Q: How can a small protein grip a surface where long, positively charged side chains lie among tyrosines? That is the problem at this site on glycosyl transferase family 2 from Winogradskyella sediminis.

Target: MHVGLIIVFNHFKDSQLKSDFITSLKALHNIKICLVCNSNDDIVLEQLNEIAYHGDHIAVVSTKRTKSTSSAVKAGARYVYNHYNLKYVGYIADFSSLESFEFVKKFESHQQTIITLIKEEIAAKKVKQTYYQSLFSIPKHLDKVLAMSQKIS

Starting minibinder: NKKRLVRRLFRFIKKKLKKELRRFYKNDGISDKKYERYLDFISSYEAFDEEDVKQFFRDLLDLFDDDDDDDFADRFLDFAYDLYYEFKEAVQ

The predicted pose of the binder on its target:
């Protein structure tokens, strides 16, 4: 099963990515990763290109100028649809903080549970979706998974 | 066969894209020059297999990335990629 992950970098406050995060991205061979540089900052773009150079499943897209967060996610989605045949495409709309690093780590830890939840949601749908409506938010789905595990029935 | 399905679907895609481009021209006032350029690109493009259709959408994306009207480009590409998503499901 092939899953896509879009990560949008609007502003990068920390110029140094943790090595364990980079290692985790490289280890996710079953996932196609699209890093979106949503700025005109060449330093950020070069950092993302360095990550992608060492991962065959990692690609970089530049918006070439700052666009809305929604437009940046869509740019990543268009790339992924052009280059891969994927059923499930998730996104992190703003990777600009340490909290965003935690979402990626949590996704790695809960990957199968999140994918199972998404499969159930898609199977339950009766109405045709647009391609943008088929995208799922990683932070929101992590919140769903955590809320479900804490629920008392 | 699959190649005939792909060619038929691509003709349908081009028809829908040209219709939507005309709606932007009439309703949102994109310039005559812009309309004619994009119409020519869509109309003249030929695709014979799935890889050609994928290349069409890559070339379409490249063409519209150069447009300085982000709202128009995003809205048109949204429509186009809905068709692409449907195409991928149909040839699956």
């Amino acid at each position: 099963m092939h899953v896509g992950l879009i990560i949008v970098f609007n502003h990068f406050k920390d110029s140094q990515l943790k090595s364990d995060f980079i290692t985790s991205l490289k280890a996710l061979h079953n996932i196609k990763i699209c890093l979106v540089c949503n700025s005109n900052d060449d330093i950020v773009l070069e950092q993302l290109n360095e990550i992608a150079y060492h991962g065959d499943h990692i690609a970089v897209v530049s918006t070439k100028r700052t666009k809305s967060t929604s437009s940046a996610v869509k740019a990543g989605a268009r790339y992924v649809y052009n280059h891969y045949n994927l059923k499930y495409v998730g996104y992190i709309a703003d990777f600009s903080s340490l909290e965003s690093f935690e979402f990626v780590k949590k996704f790695e830890s809960h990957q199968q549970t999140i994918i199972t939840l998404i499969k159930e949601e898609i199977a339950a749908k009766k109405v045709k979706q647009t391609y943008y409506q088929s995208l799922f938010s990683i932070p929101k789905h992590l919140d769903k998974v955590l809320a479900m595990s804490q629920k008392i029935s | 066969n699959k190649k005939r399905l792909v060619r038929r679907l691509f003709r349908f895609i081009k028809k829908k894209l040209k219709k939507e481009l005309r709606r932007f021209y009439k309703n949102d006032g994109i310039s005559d020059k812009k309309y004619e350029r994009y119409l020519d690109f869509i109309s003249s493009y030929e695709a014979f297999d799935e890889e050609d259709v994928k290349q069409f959408f890559r070339d379409l994306l490249d063409l519209f990335d150069d447009d300085d009207d982000d709202d128009f480009a995003d809205r048109f590409l949204d429509f186009a990629y809905d068709l692409y998503y449907e195409f991928k499901e149909a040839v699956q």

A: The binder has both charges and rings to accommodate, and faces them with its third and fourth helices. All structures and mutation effects here are inferred by computation, not measured.

Q: What does Phe57Met/Asp70Glu do to the starting template? Phe57 grazes target Asn82, and Asp70 forms a salt bridge with target Arg65.

A: The modelled interaction is about the same, so the template stays. Met57 remains peripheral, while the longer Glu70 trades the bridge for packing on target Lys67 and Ser71 and hydrogen bonds to Ser68.

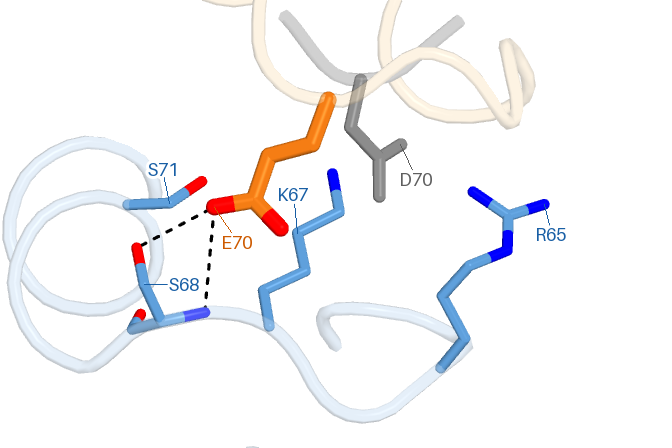
Asp70Glu near target Arg65, Lys67, Ser68 and Ser71, with the old side chain gray, the new orange and the target blue. Here and below, any dashes link polar atoms that lie close in one sampled model; the text goes by what most predictions agree on, which may be fewer bonds.

Q: And Leu61Ile/Asp78Ser? Leu61 rests on target Arg78, and Asp78 bridges to target Lys74 and Arg78.

A: The modelled interaction gets much weaker, with no reliable pose. Losing an acid between two positive charges could be costly, but so could isoleucine's branching.

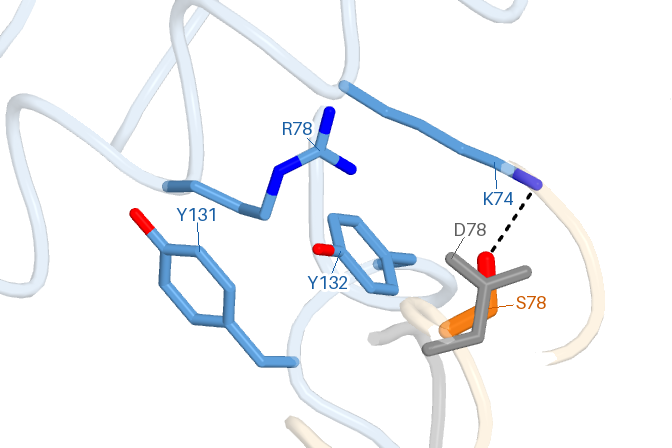
Asp78Ser with target Lys74, Arg78, Tyr131 and Tyr132.

Q: What about Lys3Asn/Asp70Glu? Lys3 has no lasting target contact, and Asp70 pairs with target Arg65.

A: This strengthens the modelled interaction and becomes the template. Glu70 again reaches target Lys67, Ser68 and Ser71, while Asn3 stays off the interface. The contacts do not explain why this pair fares better than the earlier one.

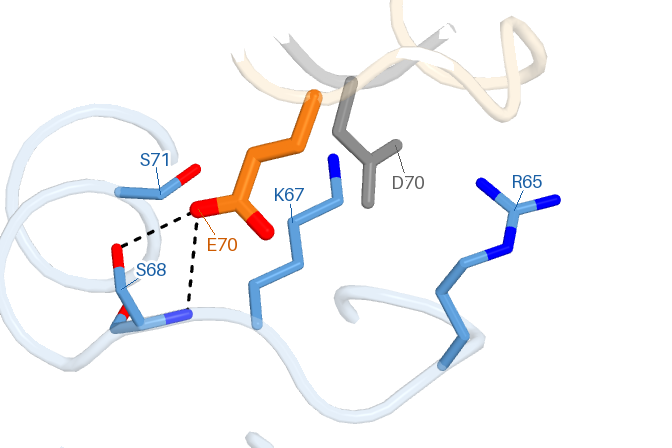
Asp70Glu with target Arg65, Lys67, Ser68 and Ser71.

Q: Tyr85 lies against target Tyr81, Gln129 and Thr130, hydrogen-bonding to the Gln129 backbone. How does Tyr85Met fare?

A: The modelled interaction gets weaker, so Tyr85 stays. Methionine packs on target Tyr81 and Tyr131 but lacks the hydroxyl, and binder Glu70 loses some contacts. Either loss may matter in this template.

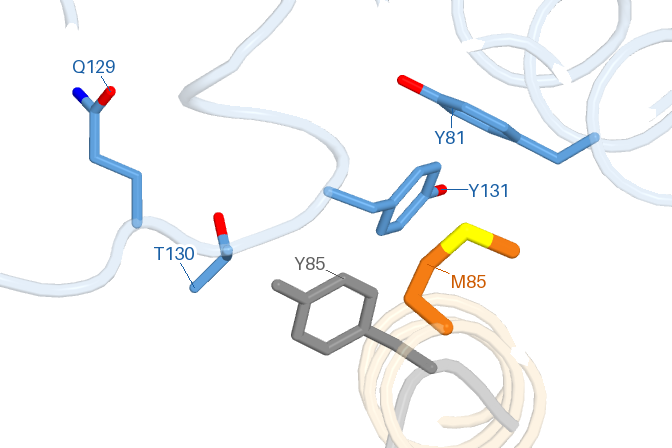
Tyr85Met with target Tyr81, Gln129, Thr130 and Tyr131.

Q: Asp65 only brushes target Arg65 and Lys67. What comes of Asp65Met?

A: A stronger modelled interaction, and a new template. Met65 makes a backbone hydrogen bond to target Lys67, as binder Asp62 does to target Lys64, though binder Asp66 loses its bridge to that lysine. Methionine may seat this helix end better.

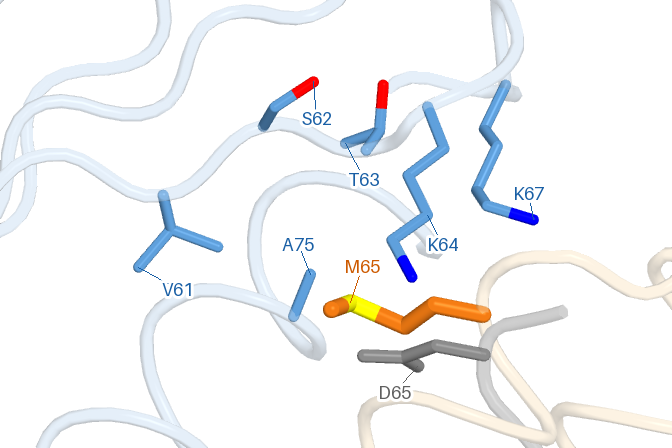
Asp65Met beside target Val61, Lys64, Lys67 and Ala75.

Q: Lys88 packs on target Tyr81 and hydrogen-bonds to its backbone. What happens with Lys88Ala?

A: The modelled interaction weakens, and lysine is kept. Alanine hardly reaches that tyrosine, so lysine's length and amino group probably secure this edge.

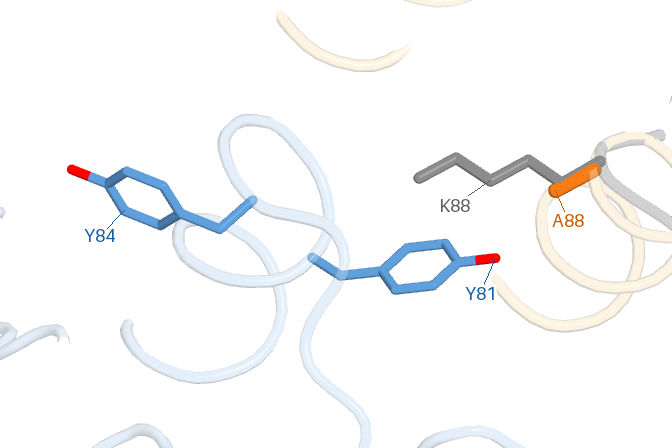
Lys88Ala with target Tyr81 and Tyr84.

Q: Leu77 packs against target Arg78. How about Leu77Ile?

A: The modelled interaction becomes far weaker. Ile77 still touches the arginine, although binder Asp62 loses its backbone bond to target Lys64. Branching next to the backbone may disturb the helix or its fit, which suggests that hydrophobicity alone is not enough.

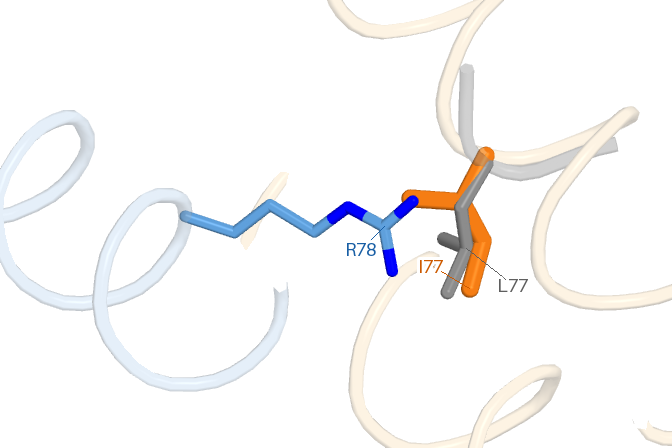
Leu77Ile against target Arg78.

Q: What of Lys54Arg/Arg58Asp? Lys54 has no persistent contact, while Arg58 lies on target Asn82 and His83.

A: The modelled interaction gets stronger, and both mutations join the template. Arg54 packs on target Asn82 and hydrogen-bonds to His83, Asp58 bonds to both, and binder Leu61 gains target Tyr79. The richer polar network is a plausible cause, with the credit undivided.

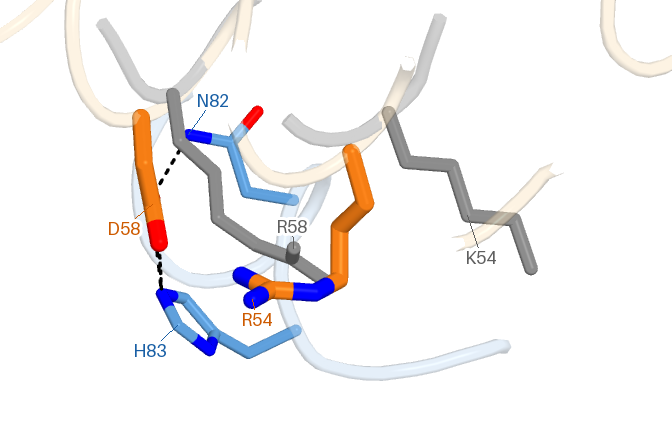
Lys54Arg and Arg58Asp with target Asn82 and His83.

Q: And Glu36Lys/Phe57Met? Glu36 is off the interface, and Phe57 skims target Asn82.

A: The modelled interaction holds level, as does the template. Neither replacement gains a contact, which probably explains it.

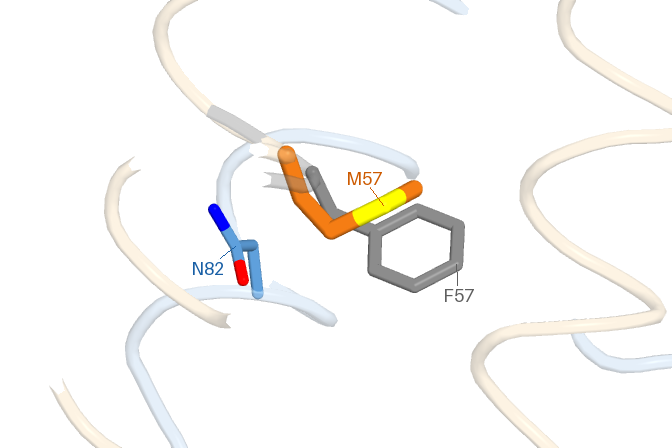
Phe57Met near target Asn82.

Q: Asp62 has a salt bridge and a backbone bond to target Lys64, and Leu77 leans on target Arg78. What does Asp62Gln/Leu77Asp do?

A: It leaves the modelled interaction far weaker, without a dependable pose. Aspartate might seem suited to an arginine, but this position probably needs nonpolar packing. The lost bridge could also contribute.

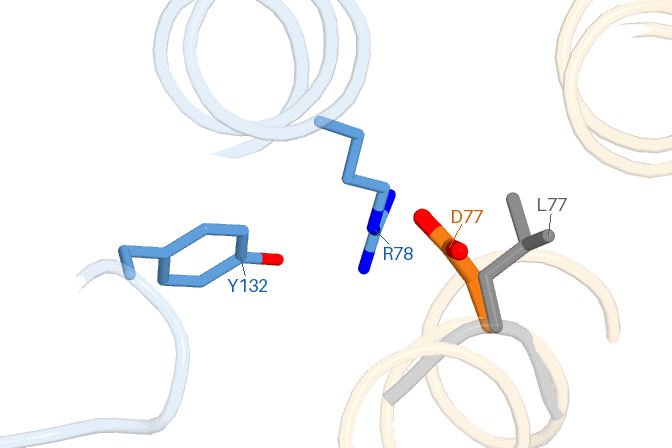
Leu77Asp, laid onto the earlier design's pose, with target Arg78 and Tyr132.

Q: Neither Gln55 nor Glu86 steadily touches the target. What follows from Gln55Lys/Glu86Asp?

A: No real change in the modelled interaction, so neither is adopted. Lys55 stays clear, and Asp86 gains a salt bridge to target Lys128, perhaps too exposed to add much.

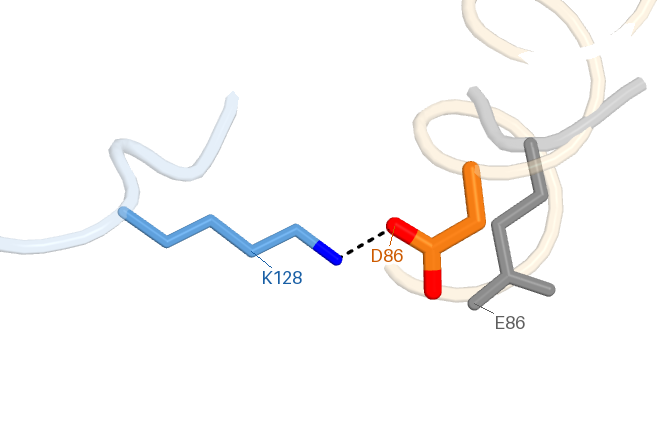
Glu86Asp with target Lys128.

Q: What about Asp68Asn/Tyr85Ile? Asp68, in a loop, grazes target Arg65, and Tyr85 now only brushes target Tyr81, Tyr131 and Gln133.

A: The modelled interaction stays much the same, and the template stands. Asn68 remains marginal, while Ile85 packs on both target tyrosines. With Tyr85 so loosely engaged, there may be little to lose.

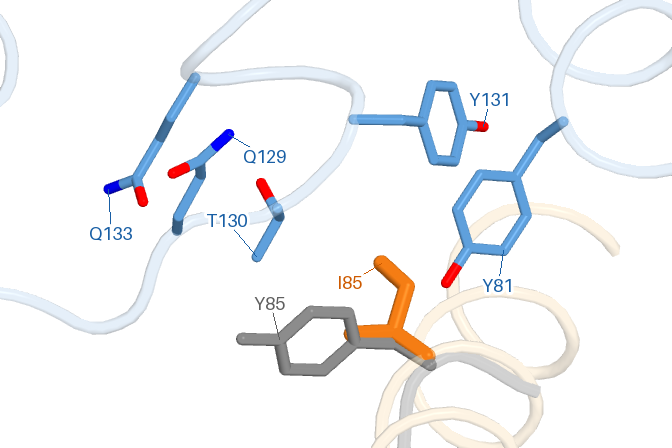
Tyr85Ile near target Tyr81, Tyr131 and Gln133.

Q: Met65 now packs on target Val61 besides bonding to Lys67. Asp74 hydrogen-bonds to target Ser71 and bridges to Arg78. How does Met65Gln/Asp74Gly fare?

A: The modelled interaction weakens sharply. Backbone bonds survive at both positions, but the packing and side-chain bonds vanish. Glycine may also loosen the helix, and the two effects cannot be separated.

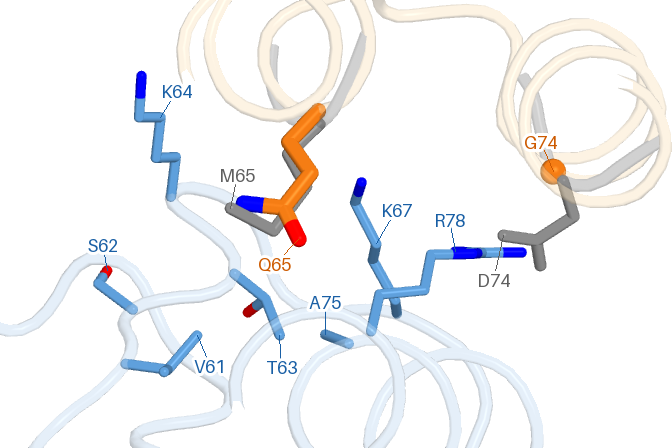
Met65Gln and Asp74Gly with target Val61, Lys67 and Arg78.

Q: And Met65Asp/Tyr85Lys? Met65 sits on target Val61, and Tyr85 lightly touches the target's tyrosines.

A: Here the modelled interaction gets much weaker. Asp65 bridges to target Lys67 but gives up Val61. Lys85 packs on the tyrosines yet brings its charge close to target Lys128. Lost packing and repulsion may both count.

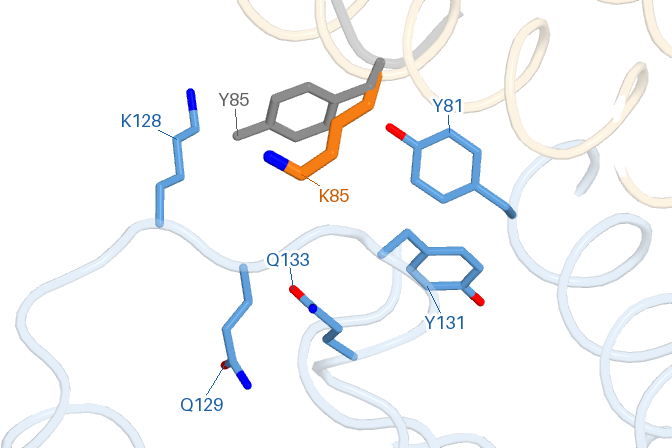
Tyr85Lys with target Tyr81, Lys128 and Tyr131.

Q: Asp58 bonds to target Asn82 and His83, while Glu70 engages target Lys67, Ser68 and Ser71. What does Asp58Gln/Glu70Lys bring?

A: A far weaker modelled interaction. Gln58 keeps only target Asn82, Lys70 shifts onto target Arg65, and binder Asp62 loses target Lys64. A positive charge probably suits this basic loop poorly, though the lost histidine bond may matter too.

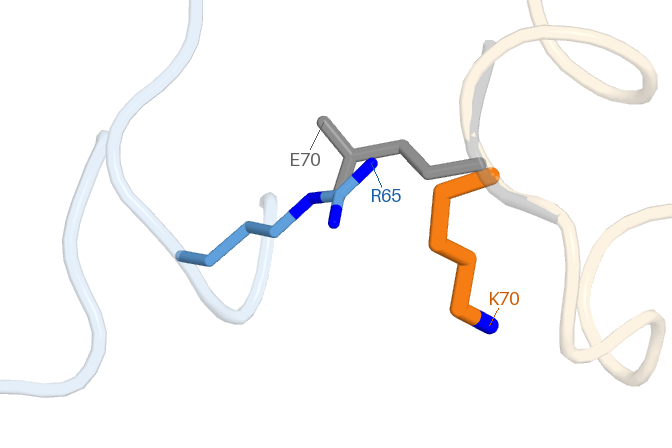
Glu70Lys near target Arg65, with the old binder laid onto the new pose.

Q: What happens with Asp62Gln/Tyr84Trp? Asp62 pairs with target Lys64, and Tyr84 packs on target Tyr81 and Asn82.

A: The modelled interaction is essentially unchanged, and the template is retained. Gln62 replaces the bridge with a hydrogen bond, while Trp84 packs on target Tyr81 and bonds to Asn82. This tolerance points to Leu77Asp as the likelier cause of the earlier collapse.

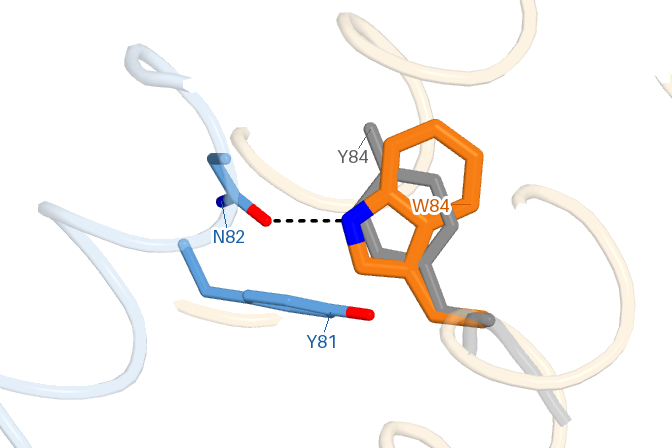
Tyr84Trp with target Tyr81 and Asn82.

Q: Which design comes out best overall?

A: The one carrying Lys3Asn/Lys54Arg/Arg58Asp/Asp65Met/Asp70Glu. Its modelled interaction is far stronger than at the start, and its interface is confidently predicted.

Final minibinder: NKNRLVRRLFRFIKKKLKKELRRFYKNDGISDKKYERYLDFISSYEAFDEEDVRQFFDDLLDLFMDDDDEDFADRFLDFAYDLYYEFKEAVQ

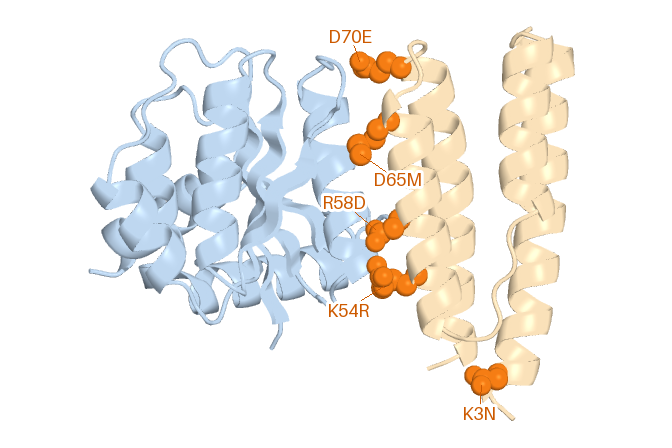
The final complex, target pale blue and binder pale orange, with side chains that differ from the start as orange spheres.

Q: What does this target want from a binder?

A: The predictions favor surrounding target Arg78 with leucines at binder positions 61 and 77 and acids at 74 and 78, the latter also reaching target Lys74. Along the target's basic loop, they favor Glu70, a polar residue at 62, and Met65 against target Val61. Binder Arg54 and Asp58 together suit target Asn82 and His83, while binder rings at 81 and 84 and the long Lys88 cover target Tyr81.

They argue against isoleucine or aspartate at binder position 77 and alanine at 88. From paired mutations, and so less certainly, they disfavor removing the acids at 74 and 78, making 65 polar, or placing lysine at 70 or 85, near the target's own positive charges.